# A minibinder against a Microbacterium repeat protein, one swap at a time

The starting design was an 88-residue minibinder that rested its third helix against a helical face of a tetratricopeptide repeat protein from Microbacterium. Every structure and binding outcome described here is a prediction, with no experimental measurement behind it.

Target sequence: MTANIGTPQQKVKFQRAHMLVERKAYDKAEVLFREIVEIDPKSMIGCQASVSYGELLTFTDPDAAQAVLEAAVENMEAYPNEEVLDWDRERAAQLLAALAEA

Starting design: SELLEALIKALVKFAGISPKKVRSEFSGASPKDANLYFMLYGQHLNYALSKAKDEKDKEELRKVLNSVRAYLESQGVEIPDDVFEYLD

The two are predicted to dock like this:
């Protein structure tokens, strides 16, 4: 019962960011994801936002994307049995592999 | 509050969002957190407005959205330009 899910601020920003992604407003979504990470990159929501932020960065700043994604992978190690992060772990690995091949 | 009840009614009708979920988030919220939830759920109704086809539905959504925006403005909250994008 000690899992760090995230704060209400992170939760609201995360939901708003995904609504913006659905509308293809990627620049606005990126700002929200970055703000979530800045609040607490080690919360579960912070880890999810790090993967999303890293993905958006792959298009504009691949070195920053790599750093953000590597930190996200490390931070998710705090939650080895949390199934909600299964997709985020796999996505981060895919993105890091793609960055290594570029 | 009358604003919260109007918001919940619209969220159920137009976004299919559970009233229990919304009430639980607001019931323990500080004023600052409550403003965050008003902004989030305003964005949900703004999206519903963009999808609405029926003019009666649009007018109902606009009424609630205008009330939420006025409330947030009265609180001095900086509102990102995307939150109420489809509201006249």
């Amino acid at each position: 019962m000690t899992a760090n899910i995230g704060t209400p601020q992170q939760k609201v920003k995360f939901q708003r960011a995904h609504m913006l992604v659905e509308r293809k407003a990627y620049d606005k979504a990126e700002v929200l994801f970055r703000e979530i990470v800045e609040i607490d990159p080690k919360s579960m929501i912070g880890c999810q936002a790090s993967v999303s932020y890293g993905e958006l960065l792959t298009f504009t700043d691949p070195d920053a994307a790599q750093a953000v994604l590597e930190a996200a992978v490390e931070n998710m190690e705090a939650y080895p049995n949390e199934e909600v992060l299964d997709w985020d772990r796999e996505r981060a690995a895919q993105l890091l592999a793609a960055l290594a091949e570029a | 509050s009358e604003l919260l009840e109007a918001l919940i009614k619209a969220l159920v009708k137009f976004a299919g969002i559970s009233p229990k979920k919304v009430r639980s988030e607001f019931s323990g919220a500080s004023p600052k957190d409550a403003n965050l939830y008003f902004m989030l759920y305003g964005q949900h109704l703004n999206y519903a407005l963009s999808k609405a086809k029926d003019e009666k539905d649009k007018e109902e959504l606009r009424k609630v959205l205008n009330s939420v925006r006025a409330y947030l403005e009265s609180q001095g909250v900086e509102i990102p330009d995307d939150v109420f994008e489809y509201l006249d």

Along the binder's helix 3, D33 sat against the target's P8, L36 against Q9 and V12, Y37 against V12, and L40 against V12 and Q15. Further on, the binder's Q43 hydrogen-bonded to the target's R16 and, like its neighbour H44, touched the target's M19, while the binder's Y47 leaned on the target's R23.

Salt bridges flanked this strip. E25, on the binder's helix 2, paired with the target's K11. In the loop near the binder's C-terminus, D82 and E85 paired with the target's R16 and R23, respectively. A script chose the swaps, making each on the best design so far.

## The middle of helix 3

The first design carried L36→D and ranked far worse than the start. The binder's leucine had rested on the target's Q9 and V12, and with aspartate in its place no reliable bound arrangement emerged. A likely reason is that aspartate must shed water to enter an interface, and a nonpolar neighbour such as valine offers its charge nothing in return. The swap was dropped.

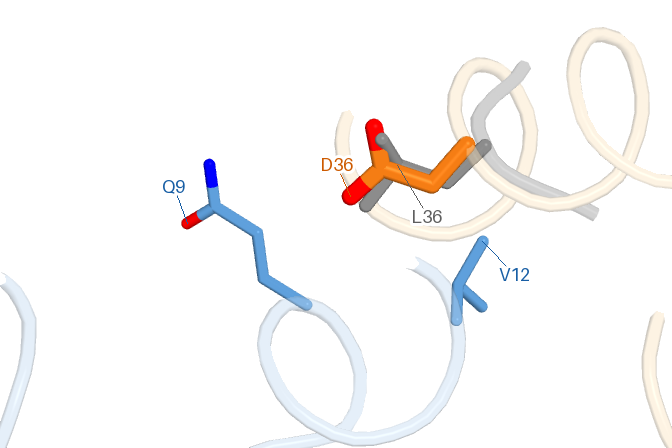
L36→D beside the target's Q9 and V12, with the old side chain in gray, the new one in orange and target residues in blue. The close-ups each come from a single predicted structure, whose polar contacts are dashed; some don't hold up in repeat predictions, and the text doesn't count them.

With Q43→D, computed binding went up. The binder's glutamine had hydrogen-bonded to the target's R16 and lain against R16 and M19. Aspartate formed salt bridges with the target's R16 and R23, plus a backbone hydrogen bond to R23. The binder's loop changed partners too: D82 gained a bridge to the target's R23 and left L20, while E85 lost its own bridge to R23. Pairing with the arginines plausibly gave aspartate its edge over glutamine, and this became the best design so far.

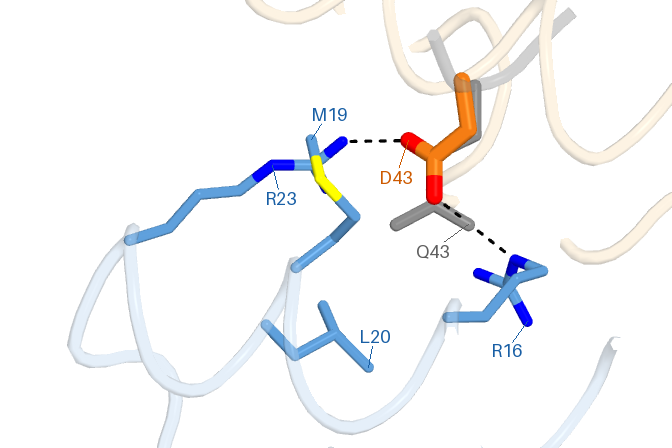
Q43→D among the target's R16, M19, L20 and R23.

Reversing that charge with D43→R made predicted binding far weaker. Where aspartate had bridged the target's R16 and R23, arginine left the binder without a dependable placement. A long, positive side chain would probably be both crowded and repelled beside two other arginines. D43 stayed.

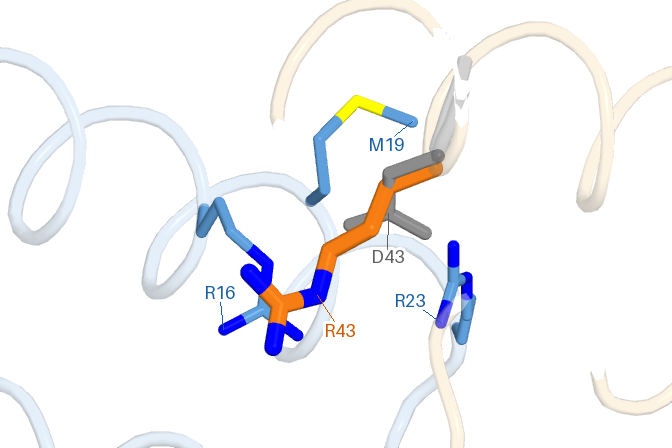
D43→R laid onto the earlier design's pose, near the target's R16, M19 and R23.

L36→D came up again, now in the design carrying D43, and it underperformed by a wide margin in silico. Leucine had still been covering the target's Q9 and V12, and the aspartate version again had no convincing fit. The salt bridges further along the helix apparently could not make up for a charge on this patch, so leucine was kept.

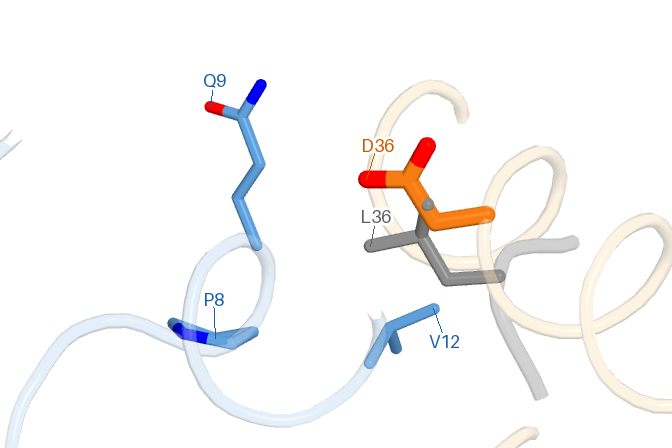
L36→D with the target's P8, Q9 and V12.

## Along helix 3, between the target's R23 and V12

The design with N46→Q ranked worse than the best so far and was set aside. The binder's asparagine had only grazed the target's R23, and glutamine offers the same amide on a chain one carbon longer. Even so, the placement of the binder became uncertain. So faint a contact does not explain the decline.

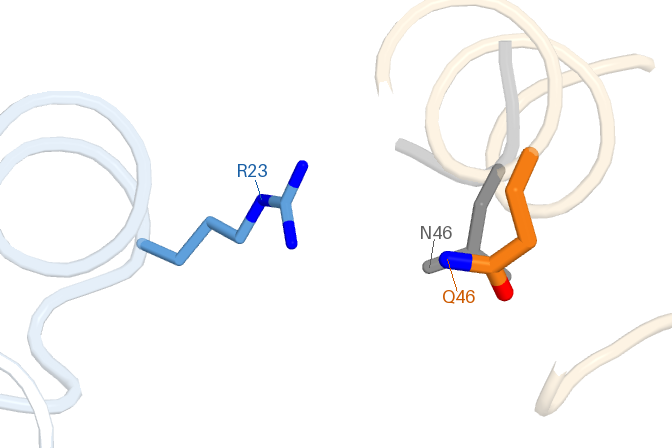
N46→Q next to the target's R23.

One position along, Y47→H sent computed binding sharply down. The binder's tyrosine had spread across the target's M19, E22 and R23, whereas the histidine design yielded no trustworthy complex. Histidine's ring is smaller and more polar, so it may have been a poor cover for the methionine and the carbon stems of the two charged residues. Y47 remained.

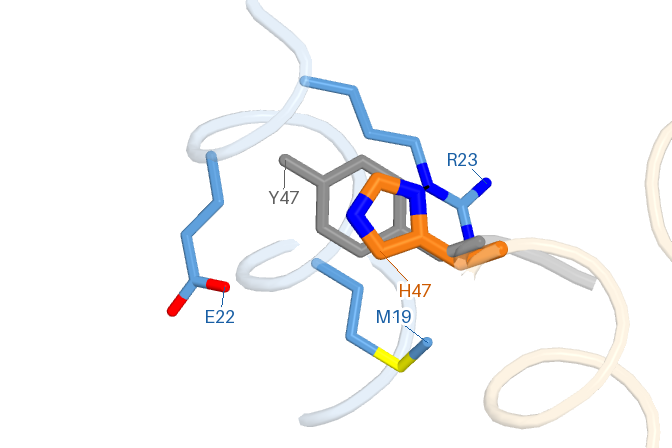
Y47→H facing the target's M19, E22 and R23.

Predicted binding was far weaker after Y37→K. The binder's tyrosine had lain against the target's V12, and with lysine no clear binding position was found. Trading a broad ring for a flexible, charged chain probably removed useful nonpolar surface, and a positive charge may also have been unwelcome on a face rich in lysine and arginine. The tyrosine was retained.

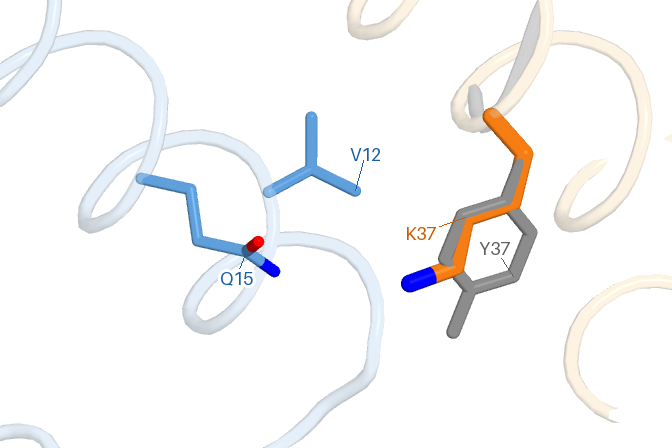
Y37→K laid onto the earlier design's pose, with the target's V12 and Q15.

## The acidic loop and the helix beside it

The next design carried E85→D and ranked far better. In the best design so far, the binder's E85 had had no consistent partner, but the shorter aspartate formed a salt bridge with the target's R23. The binder's D43 and D82 gave up their own bridges to that arginine and settled against the target's M19 and L20, respectively. The binder's D81 also gained a bridge to the target's K28.

The swap left the charge unchanged, so the benefit probably came from geometry. With D85 serving the target's R23, the other acids may have been free to spread over more of the surface. D85 was carried forward alongside D43.

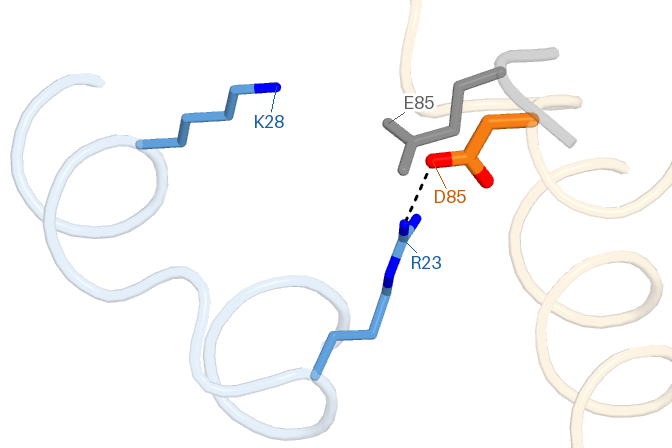
E85→D with the target's R23 and K28.

H44→Y underperformed that design heavily in silico. The binder's histidine had rested on the target's M19, while tyrosine only brushed Q15. Contacts were lost further away as well, as the binder's L36 came off the target's V12 and its D82 came off the target's L20. This suggests that the larger ring did not fit and nudged the binder out of position. H44 was kept.

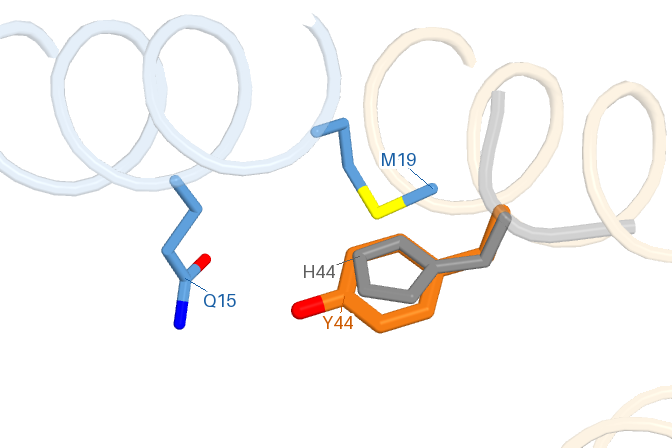
H44→Y near the target's Q15 and M19.

L36→D was then made with both D43 and D85 present, and computed binding fell steeply. The leucine's contacts with the target's Q9 and V12 once more gave way to an unresolved complex, and the swap was discarded. The same result in three backgrounds points to a local cause, most likely the cost of pressing a charge against valine.

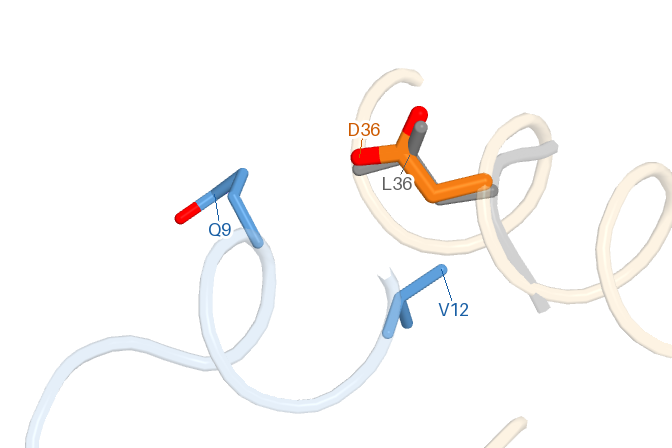
L36→D opposite the target's Q9 and V12.

Back in the loop, the D82→E design ranked far worse. The binder's aspartate had bridged to the target's R16, nestled against L20 and made a backbone hydrogen bond to R23. Glutamate kept the charge, yet the binder could no longer be placed with confidence. One extra carbon may have made it hard to satisfy those partners together, and D82 stayed.

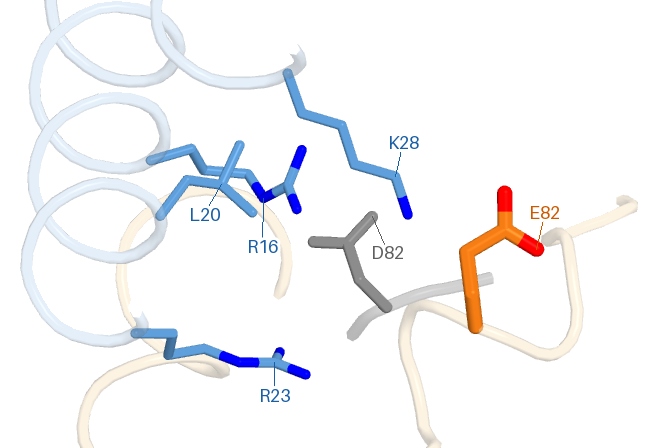
D82→E laid onto the earlier design's pose, among the target's R16, L20, R23 and K28.

## Around the target's R16

The design with D43→I outperformed the best so far in silico. Aspartate had formed a salt bridge with the target's R16 and touched M19, whereas isoleucine lay against Q15 and R16. Other contacts along the helix shifted. The binder's L36 and Y37 both reached the target's P8, and its M39 met the target's V12. In exchange, the binder's Y37, H44 and Y47 lost their contacts with the target's V12, M19 and R23, respectively.

Arginine and glutamine have carbon stems beneath their polar tips, and a nonpolar side chain can rest on those. With the binder's D82 already pairing with the charge of the target's R16, a snug fit at position 43 may have been worth more than another acid. I43 was carried forward with D85.

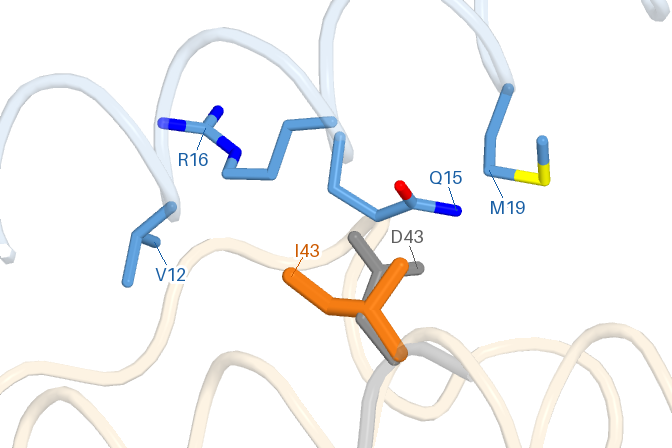
D43→I with the old binder laid onto the new pose, showing the target's V12, Q15, R16 and M19.

After D82→R, predicted binding was much weaker. The binder's aspartate had still held its salt bridge to the target's R16, its contact with L20 and its backbone hydrogen bond to R23. The arginine design had no credible docked position, presumably because it put a bulky positive group between two target arginines. It was not kept.

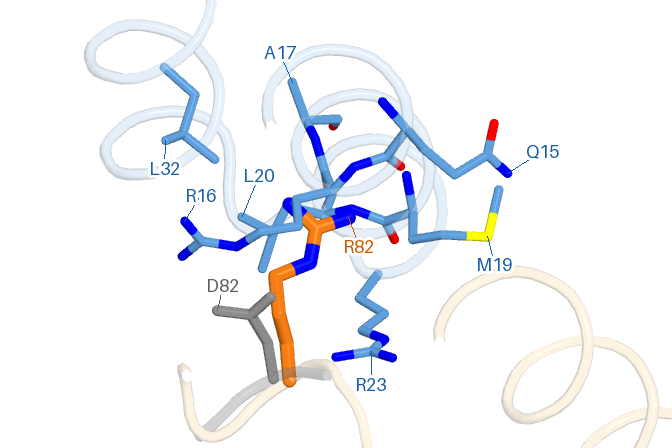
D82→R laid onto the earlier design's pose, with target residues including R16, L20 and R23.

## The rim of the interface

On helix 2, E25→A brought a large drop in computed binding. The binder's glutamate had paired with the target's K11, which alanine cannot do, and no well-defined complex was predicted without it. That bridge may have pinned down a part of the binder away from the acidic loop. E25 remained in place.

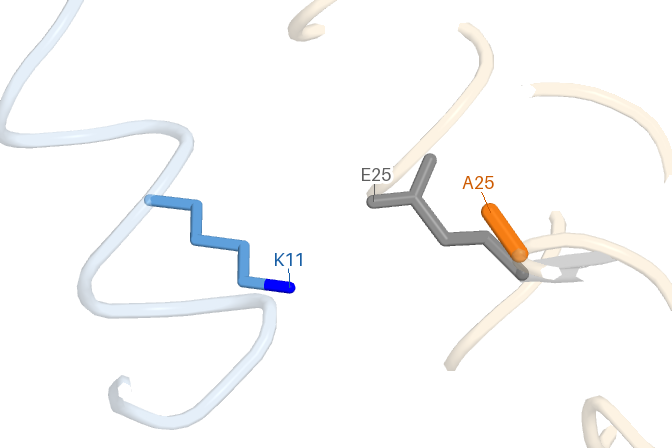
E25→A laid onto the earlier design's pose, beside the target's K11.

The D82→A design ranked far worse and was dropped. In place of aspartate's hold on the target's R16, L20 and R23, there was no reliable arrangement to inspect. Alanine adds neither bulk nor positive charge, so the loss of the acid itself seems to have been enough. Together with the glutamate and arginine results, this suggests that position 82 needed both a negative charge and a short reach.

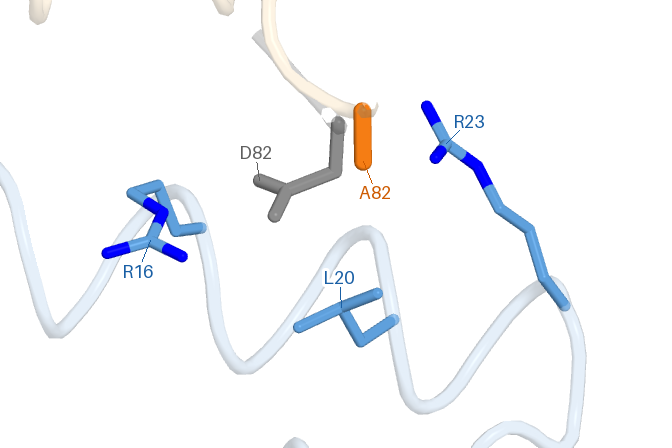
D82→A laid onto the earlier design's pose, with the target's R16, L20 and R23.

Nearby, P80→I greatly weakened predicted binding. The binder's proline had sat against the target's R16, and the isoleucine design found no settled position. Both residues are nonpolar, but proline also restricts the backbone, and that stiffness may have helped aim the loop's acids at their partners. The proline stayed.

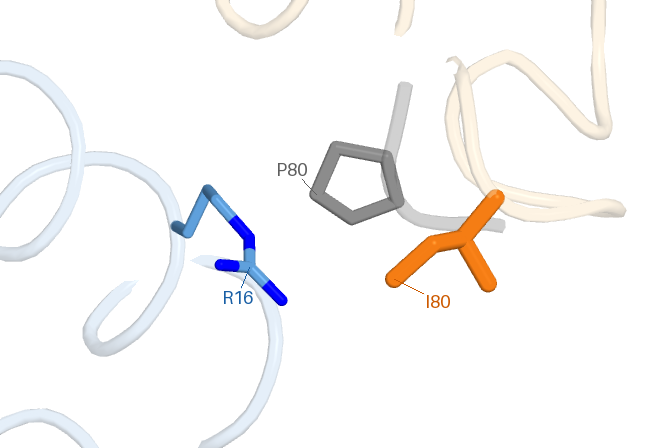
P80→I laid onto the earlier design's pose, next to the target's R16.

## The contact face of helix 3

With D33→G, the design underperformed by a large margin in silico. The binder's aspartate had touched the target's P8, and glycine left the bound arrangement in doubt. Glycine has no side chain to make that contact and tends to loosen helices, while aspartate often stabilizes a helix near its start. Either effect could have contributed, and D33 was retained.

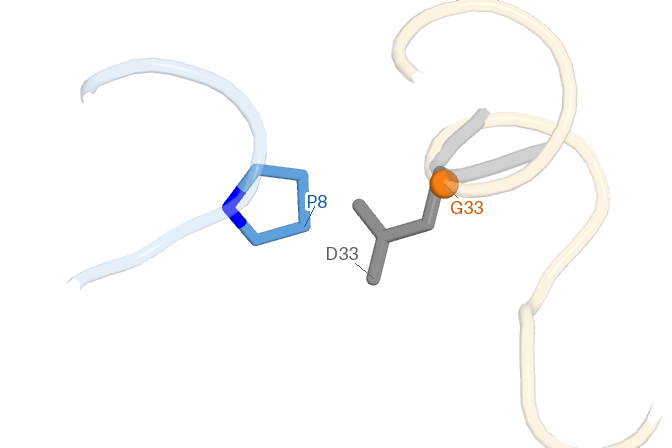
D33→G beside the target's P8.

Computed binding went far down with I43→A. Isoleucine had fitted against the target's Q15 and R16, but alanine only skimmed R16 and M19. The binder's H44 and Y47 regained their contacts with the target's M19 and R23, respectively. However, its E25 lost the bridge to the target's K11, and its L36 and Y37 came off the target's V12 and P8. Being nonpolar was apparently not enough at position 43, where some bulk seemed necessary to seat the helix. I43 was kept.

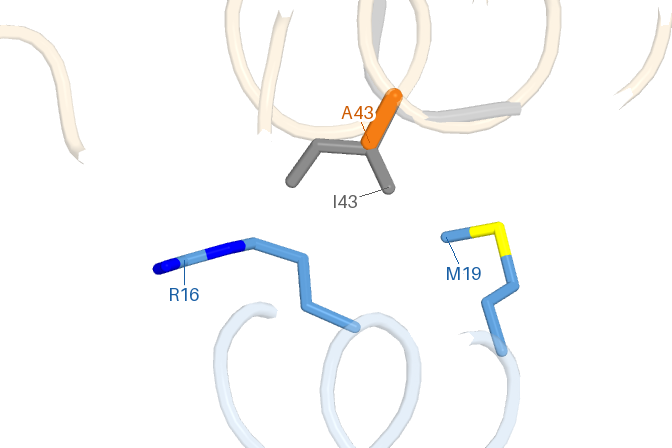
I43→A with the old binder laid onto the new pose, near the target's R16 and M19.

## The whole interface

The best design overall differed from the start by two swaps, Q43→I (reached by way of aspartate) and E85→D. It ranked far better than the starting design, and its interface was predicted with confidence.

Final design: SELLEALIKALVKFAGISPKKVRSEFSGASPKDANLYFMLYGIHLNYALSKAKDEKDKEELRKVLNSVRAYLESQGVEIPDDVFDYLD

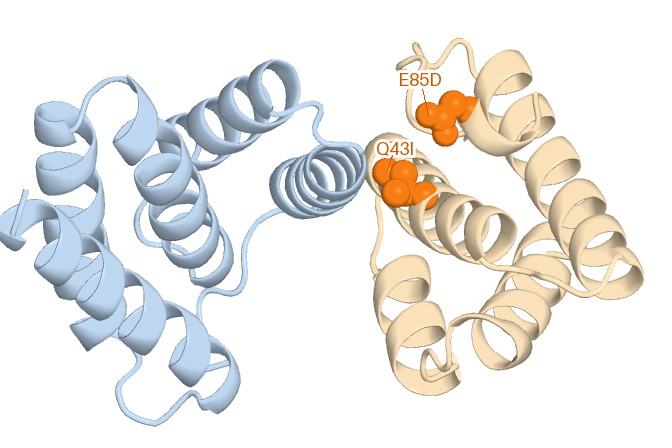
The whole final complex, with the target in pale blue, the binder in pale orange and the changed side chains, I43 and D85, as orange spheres.

The predictions favor a binder that lays a mostly nonpolar helix along this target. At one end, the binder's L36 covered the target's P8, Q9 and V12, and its Y37 rested on the target's P8 while hydrogen-bonding to K11. The binder's M39 and L40 also met the target's V12, although neither was varied. Further along, the preferred side chains were isoleucine at 43 against the target's Q15 and R16, histidine at 44 against Q15, and tyrosine at 47 over M19 and E22. Aspartate at 43 ranked above glutamine, but the branched, nonpolar isoleucine ranked better still.

Around that helix, the predictions favor acids placed to meet the target's positive residues: the binder's E25 for K11, D82 for R16 and D85 for R23. Length appeared to matter along with charge, since aspartate far outperformed glutamate in silico at both 82 and 85. They also favor keeping the binder's D33 against the target's P8, its P80 against the target's R16 and, for less clear reasons, asparagine at 46.

By the same predictions, the things to avoid in the binder are an acid at 36, a positive charge at 37, 43 or 82, a larger ring at 44 or a smaller one at 47, and cutting back the side chains at 25, 33, 43 or 82.